Fourteen Residues in Turn: An Antibody Fv Against a Putative Hydrogenase RegulatorPlease discard the title line above, which gives away a count. The document starts here:

An Antibody Fv Against a Putative Iron-Only Hydrogenase System Regulator

The target is a putative iron-only hydrogenase system regulator from Bacillota, and the sequence shown may be one domain of it.

Target: MLFCKGLSAQARRKHIVIILRFCAFTQNLFLLLRRRDLMETRVALIGIIVGNRNESTKLNEILHEYGQYVVGRMGVPYKDKDINVISIIVDAPQDVISALSGKIGMIPEISTKTIYPPMPQ

The binder is an antibody Fv, its heavy chain marked H: and its light chain L:, with residues numbered sequentially along each chain.

Starting design, the first working design: VH: QVQLVQSGAEVKKPGSSVKVSCKASGYTFTDYLMHWVRQAPGQGLEWIGYINPEEGETEYNQNFKDKATITADESTNTAYMELSSLRSEDTAFYFCARIAPGDTYWGQGTTVTVSS VL: DIQLTQSPSSLSASVGDRVTMSCKSSQSLYDERFKTNYLAWYQQKPGKAPKLLIYWASKLQSGVPSRFSGSGSGTDFTLTISSLQPEDIATYYCHQSLSLYTFGGGTKLEIK

The predicted pose of the binder on its target:
Amino acid sequence: MLFCKGLSAQARRKHIVIILRFCAFTQNLFLLLRRRDLMETRVALIGIIVGNRNESTKLNEILHEYGQYVVGRMGVPYKDKDINVISIIVDAPQDVISALSGKIGMIPEISTKTIYPPMPQ
Amino acid sequence: QVQLVQSGAEVKKPGSSVKVSCKASGYTFTDYLMHWVRQAPGQGLEWIGYINPEEGETEYNQNFKDKATITADESTNTAYMELSSLRSEDTAFYFCARIAPGDTYWGQGTTVTVSS
Amino acid sequence: DIQLTQSPSSLSASVGDRVTMSCKSSQSLYDERFKTNYLAWYQQKPGKAPKLLIYWASKLQSGVPSRFSGSGSGTDFTLTISSLQPEDIATYYCHQSLSLYTFGGGTKLEIK
Repeated sequence: MLFCKGLSAQARRKHIVIILRFCAFTQNLFLLLRRRDLMETRVALIGIIVGNRNESTKLNEILHEYGQYVVGRMGVPYKDKDINVISIIVDAPQDVISALSGKIGMIPEISTKTIYPPMPQ
Repeated sequence: QVQLVQSGAEVKKPGSSVKVSCKASGYTFTDYLMHWVRQAPGQGLEWIGYINPEEGETEYNQNFKDKATITADESTNTAYMELSSLRSEDTAFYFCARIAPGDTYWGQGTTVTVSS
Repeated sequence: DIQLTQSPSSLSASVGDRVTMSCKSSQSLYDERFKTNYLAWYQQKPGKAPKLLIYWASKLQSGVPSRFSGSGSGTDFTLTISSLQPEDIATYYCHQSLSLYTFGGGTKLEIK
């Protein structure tokens, strides 16, 4: 993918033809392999409200464990109510989203809700 | 505490069918895939298929598409696997499992014996 | 279909030995989107359900002793027990979850 994207117009014409044929072949093979071998992923928004400061350490450990799937994160401490409000966006296989949500849900004094897109993609 | 409790051992005659149950507790049943795995006596583990209880969506190993039917009942938090047209080769242990990275749980297994 | 080939099929070692076993996949298990290999290792003792040891090729499951480790990427993976203990007598299976689900044939570990 990268060397196909980085092709230079300054390359000699006969080398350009060879490179372009190679890039077309590798892109077609990559798309075929990706389509056949890759599990589908889903985007999910996980809303989290934790009512105890001590639970933030466990939550952060879980989020770090699954960190390769986290697209975005926002957290707001709300000290007047003794809660933390956290929103995370993940893109992951369904079983990963389930594992993440399940581990978070086992934290004492936590409330969590996972929201999915309205349609199959 | 997540638990998967399977139905008891079954002894069946060739040509009949069997339905094994797997009752889940300790989590929201519809949030997770439920897998079924076979292990013939003295043999390795073989993936049969899964169900997503939320929508009833299933996937199967090609070798089991004409043998196994996986269903789920949301009202009882129970997954089922039905094996049809039983042959002696279907004699095995059958496990339900909730398989996910870092978060995997197994039922205790159900023995199915097919003999004439 | 992704096939997993484990070797050796059986292995005998002494308490305290360093033990290694191999799992080879017919296709790469590396997902570039997440920089993750979808390869797990399970331990199964006779009459018991399998137990997860390693996920994502090298991540140790909570509660599993640190003498267990996983390595490898793409198509070649290794499970290592740094100092074999008597309770490690079991059959070990690799498992892929990149495209549907597949178990390897297993490596039976015995103690001399």

Structures and outcomes alike are computed: each effect is a structure prediction model's judgment of the interface, and no experiment has confirmed any of them.

Upon H:A100Y, the complex with the target is predicted to form less readily. Residue 100 lies in CDR-H3, where the small Ala100 packs against the target's Asp95, on a helix. Tyr100 keeps that contact and adds Ser98 and Ala99, while the neighboring H:Pro101 also comes to rest on Ala99. In exchange, the backbone hydrogen bond from H:Asp31 to Ser98 disappears. A plausible inference is that the bulkier side chain gains surface at the expense of the fit nearby. The working design keeps Ala100.

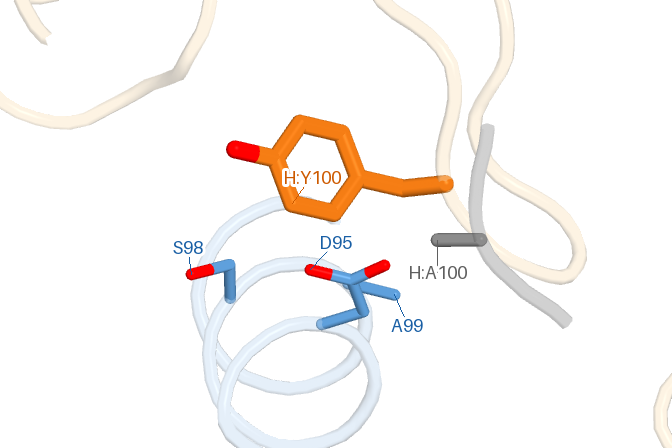
H:A100Y in close-up, with the old side chain gray, the new one orange and the target's Asp95, Ser98 and Ala99 blue. Only one of the repeated predictions is pictured each time, with dashes for its possible hydrogen bonds; a bond that most other predictions lack is treated as absent in the text.

Honestly, the L:L98F mutant looks like an improvement, as far as prediction can tell. Residue 98 is in CDR-L3, facing the target's loop residue Met39. Leu98 meets Met39 through a hydrogen bond between the two backbones; Phe98 is instead modelled with its side chain packed on Met39. Elsewhere, H:Asp103 gains packing on Lys103 and L:Phe34 on Gln68. The likely reason is that a large aromatic ring covers the nonpolar Met39 well. Phe98 is carried forward in the working design.

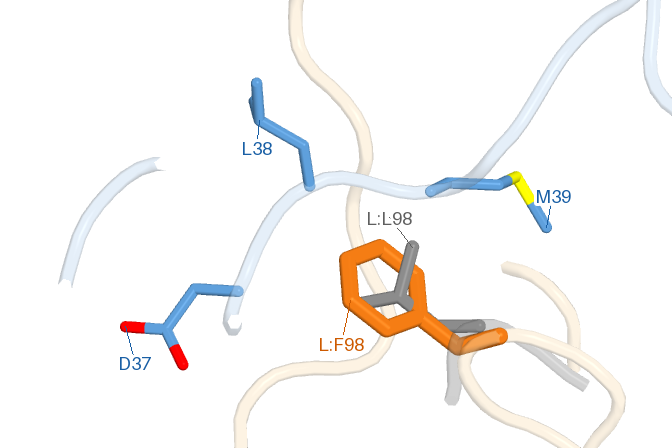
L:L98F in close-up, beside the target's Asp37, Leu38 and Met39.

What the H:I99L + L:T36R variant does to predicted binding, relative to the working design, is reduce it, and by a large margin. In CDR-H3, Ile99 has only marginal contact with the target's Asp95, and Leu99 is no different. In CDR-L1, the Thr36 side chain hydrogen-bonds to Gln68 on a target helix, whereas the Arg36 side chain bonds to the backbone of Glu65. L:Tyr101 gains a hydrogen bond and packing on Asp95, and L:Phe34 loses its packing on Gln68. These contacts do not account for so large a drop, and the two mutations cannot be told apart here. Neither is kept.

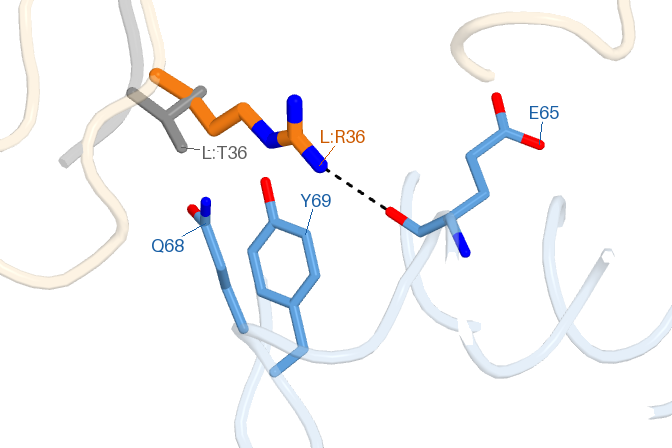
L:T36R in close-up, with the target's Glu65, Gln68 and Tyr69.

If the binder is given L:F34Y, it will likely bind the target no differently. Residue 34 is in CDR-L1, where Phe34 packs on the target's Thr41, Gln68 and Tyr69. Tyr34 retains all three contacts and adds a side-chain hydrogen bond to the backbone of Asp91. The preserved aromatic ring probably explains why little changes, though the extra bond brings no visible gain. The working design stays with Phe34.

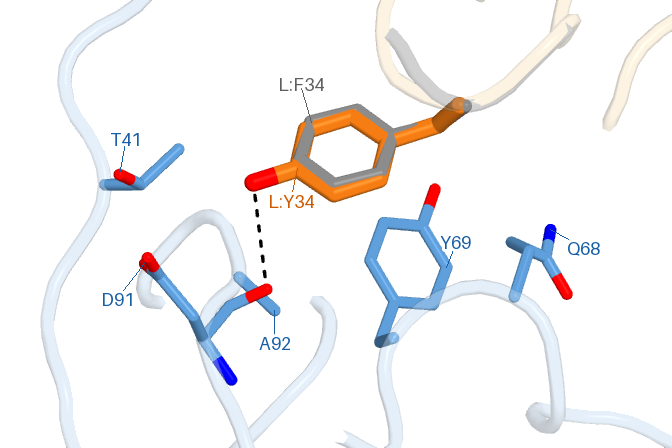
L:F34Y in close-up, with the target's Thr41, Gln68, Tyr69, Asp91 and Ala92.

With L:F98E, this binder is predicted to grip the target far worse. The mutation returns to the CDR-L3 position where Phe98 packs on Met39. The model cannot place the Glu98 side chain with confidence, so no replacement contact can be described. The inference is that a charged side chain is a poor substitute for an aromatic one beside nonpolar Met39. Phe98 remains.

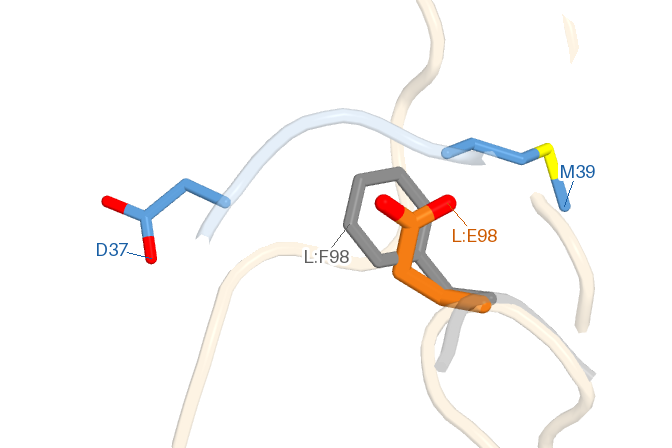
L:F98E, laid onto the earlier design's pose, near the target's Asp37 and Met39.

Entry for the L:S99R variant of this binder. Predicted verdict: improved binder. Residue 99 is the next one along in CDR-L3. Ser99 has no lasting contact with the target, while the Arg99 side chain hydrogen-bonds to the backbone of the loop residue Leu38. Most likely, the long, polar arginine reaches a partner that the short serine cannot. Arg99 joins Phe98 in the working design.

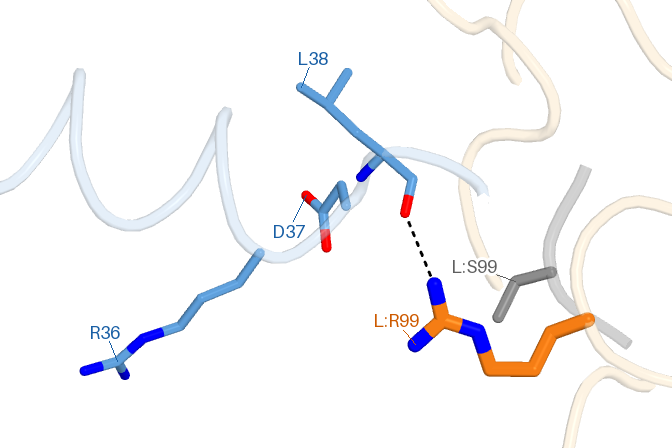
L:S99R in close-up, with the target's Arg36, Asp37 and Leu38.

Upon H:G102F, the complex with the target is predicted to form far less readily. Gly102 sits in CDR-H3 and offers a backbone hydrogen bond to the target's helix residue Lys103. For Phe102 the model finds no reliable placement, and that bond is no longer seen. Glycine has no side chain, so a bulky ring probably does not fit in this spot. Gly102 stays.

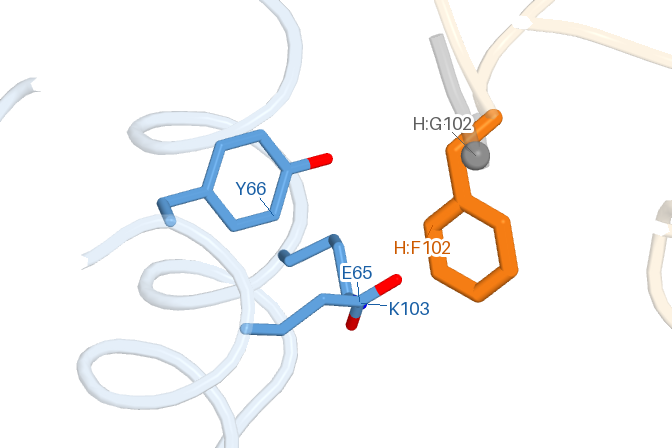
H:G102F in close-up, with the target's Glu65, Tyr66 and Lys103.

Honestly, the L:T36I mutant looks like a large step backward in the predictions. At this CDR-L1 position, the Thr36 side chain hydrogen-bonds to Gln68. Ile36 can only pack on Gln68. L:Lys59 gains packing on Glu65, while L:Trp56 gives up its packing on Gln68. The inferred cause is the lost hydrogen bond, since a purely nonpolar side chain cannot satisfy the polar Gln68. The working design keeps Thr36.

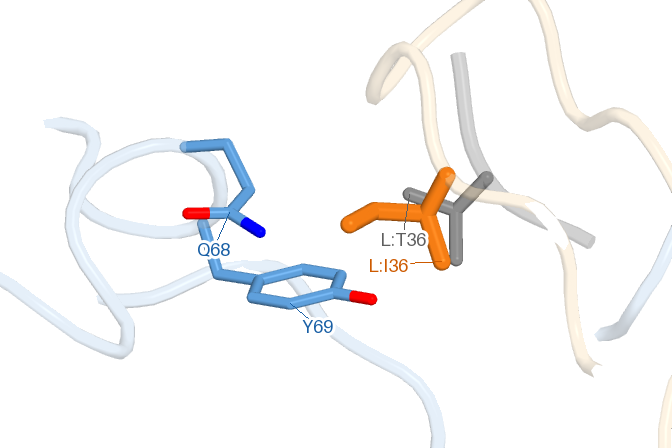
L:T36I in close-up, with the target's Gln68 and Tyr69.

What the L:T36Q + L:F98H variant does to predicted binding, relative to the working design, is reduce it. Gln36 preserves the side-chain hydrogen bond to Gln68. His98 still packs on Met39 but gives up the contacts with Asp37 and Leu38 that Phe98 now makes. Farther away, H:Gly102 loses its backbone bond to Lys103, the L:Asp31 side chain its bond to the backbone of Met39, and L:Trp56 its packing on Gln68. New contacts also appear: H:Glu55 with Met119, H:Pro101 with Ala99, and the L:Phe34 backbone with Gln68. The smaller, more polar histidine may cover the loop less well, but the pair leaves the blame unassigned. Neither mutation is kept.

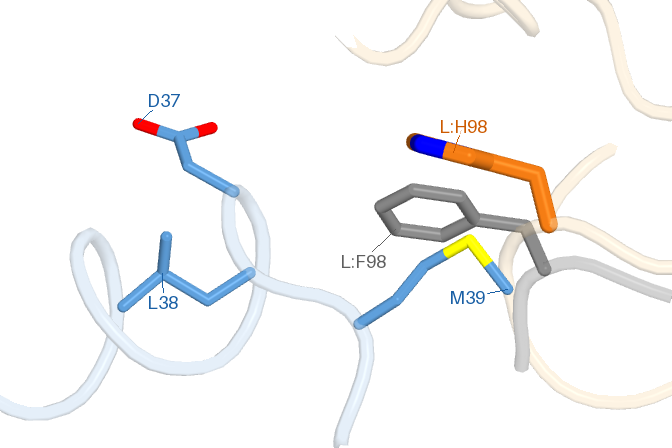
L:F98H in close-up, with the target's Asp37, Leu38 and Met39.

If the binder is given L:F34Y now that Arg99 is in place, it will likely bind the target no differently. As before, Tyr34 packs on Thr41, Gln68 and Tyr69 and adds a side-chain hydrogen bond to the backbone of Asp91. This time L:Trp56 loses its packing on Gln68. The shared aromatic ring again seems to matter more than the added hydroxyl. Phe34 stays in the working design.

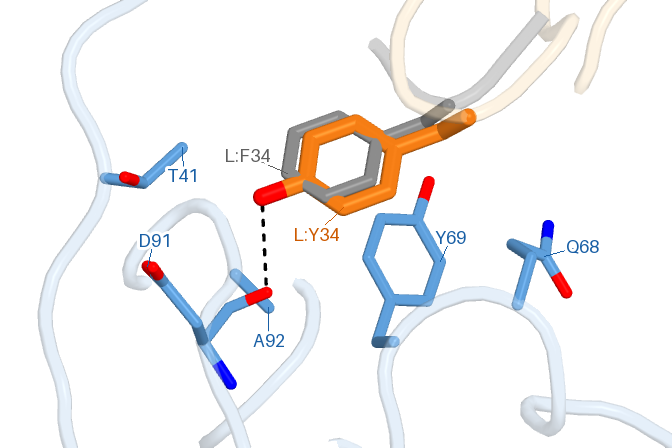
L:F34Y in close-up on the design carrying Arg99, with the target's Thr41, Gln68, Tyr69, Asp91 and Ala92.

With H:Y32F + L:Y55R, this binder is predicted to grip the target worse. In CDR-H1, Phe32 keeps the packing of Tyr32 on Ser98 and Gly102 but loses the side-chain hydrogen bond to the backbone of Ser98. In the light-chain framework, Tyr55 hydrogen-bonds to Glu65; Arg55 forms a salt bridge with it but also lies close to Lys103, which has the same charge. That repulsion may offset the salt bridge, though the pair does not show which mutation costs more. Both tyrosines stay.

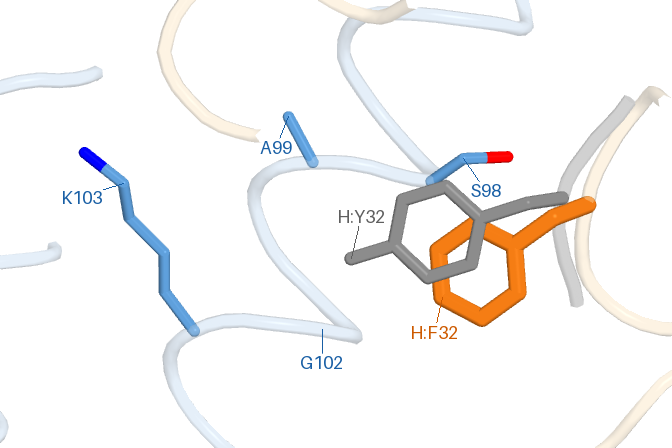
H:Y32F in close-up, with the target's Ser98, Ala99, Gly102 and Lys103.

Entry for the L:F98Y variant of this binder. Predicted verdict: equivalent binder. Tyr98 still packs on Met39 but no longer on Asp37 or Leu38, and the L:Asp31 side chain loses its hydrogen bond to the backbone of Met39. The similar size and aromatic character of the two side chains probably keep the result level. Phe98 is retained.

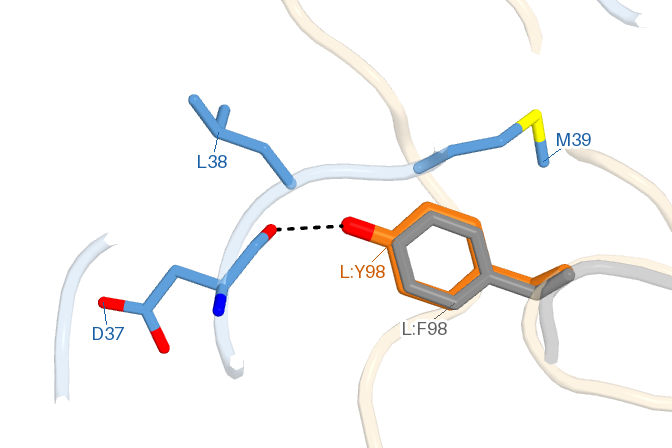
L:F98Y in close-up, with the target's Asp37, Leu38 and Met39.

Upon L:E32S, the complex with the target is predicted to form as readily as before. Glu32, in CDR-L1, only grazes the target's Leu38, and so does Ser32. L:Trp56 loses its packing on Gln68, with no apparent penalty. A side chain with so little contact presumably has little to lose. Glu32 stays.

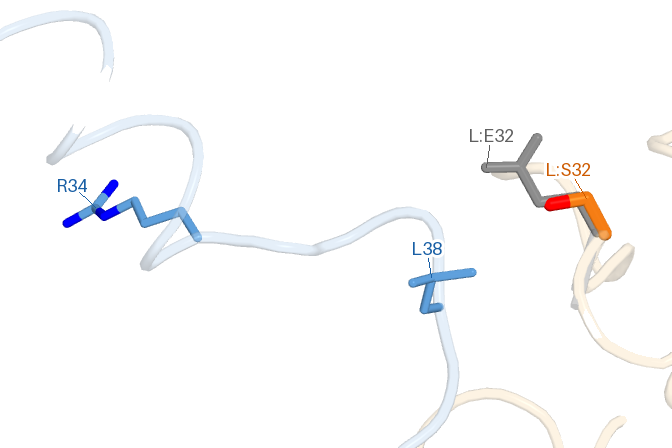
L:E32S in close-up, with the target's Arg34 and Leu38.

Honestly, the H:D31T + L:F34Y mutant looks like a large improvement, by prediction. In CDR-H1, Thr31 keeps the backbone hydrogen bond that Asp31 makes to Ser98 and adds packing on Ser98 and Ser101. Tyr34 brings its familiar side-chain bond to the backbone of Asp91. H:Leu33 gains packing on Gln94, while H:Tyr32 loses its side-chain bond to Ser98 and L:Trp56 its packing on Gln68. Since L:F34Y alone changes little on this same working design, the gain points to Thr31 or to the pairing; H:D31T is not tested by itself. Both mutations are carried forward.

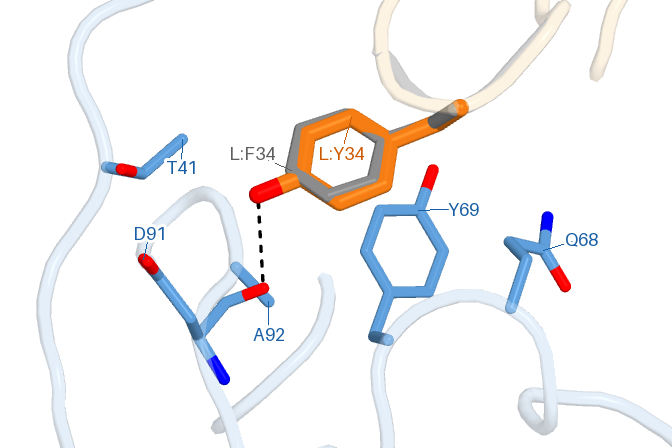
L:F34Y in close-up from the paired design, with the target's Thr41, Gln68, Tyr69, Asp91 and Ala92.

This last working design is the overall best, predicted to be far better than the start. It carries H:D31T, L:F34Y, L:L98F and L:S99R.

Final design: VH: QVQLVQSGAEVKKPGSSVKVSCKASGYTFTTYLMHWVRQAPGQGLEWIGYINPEEGETEYNQNFKDKATITADESTNTAYMELSSLRSEDTAFYFCARIAPGDTYWGQGTTVTVSS VL: DIQLTQSPSSLSASVGDRVTMSCKSSQSLYDERYKTNYLAWYQQKPGKAPKLLIYWASKLQSGVPSRFSGSGSGTDFTLTISSLQPEDIATYYCHQSFRLYTFGGGTKLEIK

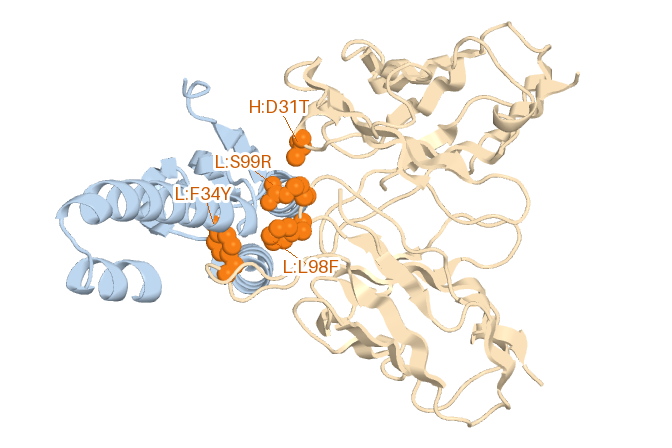
The whole final complex, target pale blue and binder pale orange, with the side chains that differ from the start as orange spheres.

What this target wants, as far as the predictions favor anything, is a light chain that covers the loop around Met39. Position L:98 favors a large aromatic side chain, Phe or Tyr, and disfavors Glu; His is doubtful, having been tried only in a pair. Beside it, L:99 favors a long, polar Arg that can reach the loop's backbone. At L:34 either Phe or Tyr serves against Thr41, Gln68 and Tyr69.

Position L:36 favors Thr, which bonds to Gln68. Ile is best avoided there, while Arg and Gln fare poorly only in company with other mutations. L:32 tolerates Ser as well as Glu.

On the heavy chain, CDR-H3 favors compactness: Ala rather than Tyr at H:100, and Gly rather than Phe at H:102, where the backbone meets Lys103. At H:31, Thr is promising against Ser98 and Ser101, though unproven on its own. Tyr at H:32 and L:55 is the cautious choice, because their replacements were tried only together. Above all, the predictions warn against bulk at Gly102, charge in place of the aromatic ring at L:98, and a purely nonpolar side chain facing Gln68 from L:36.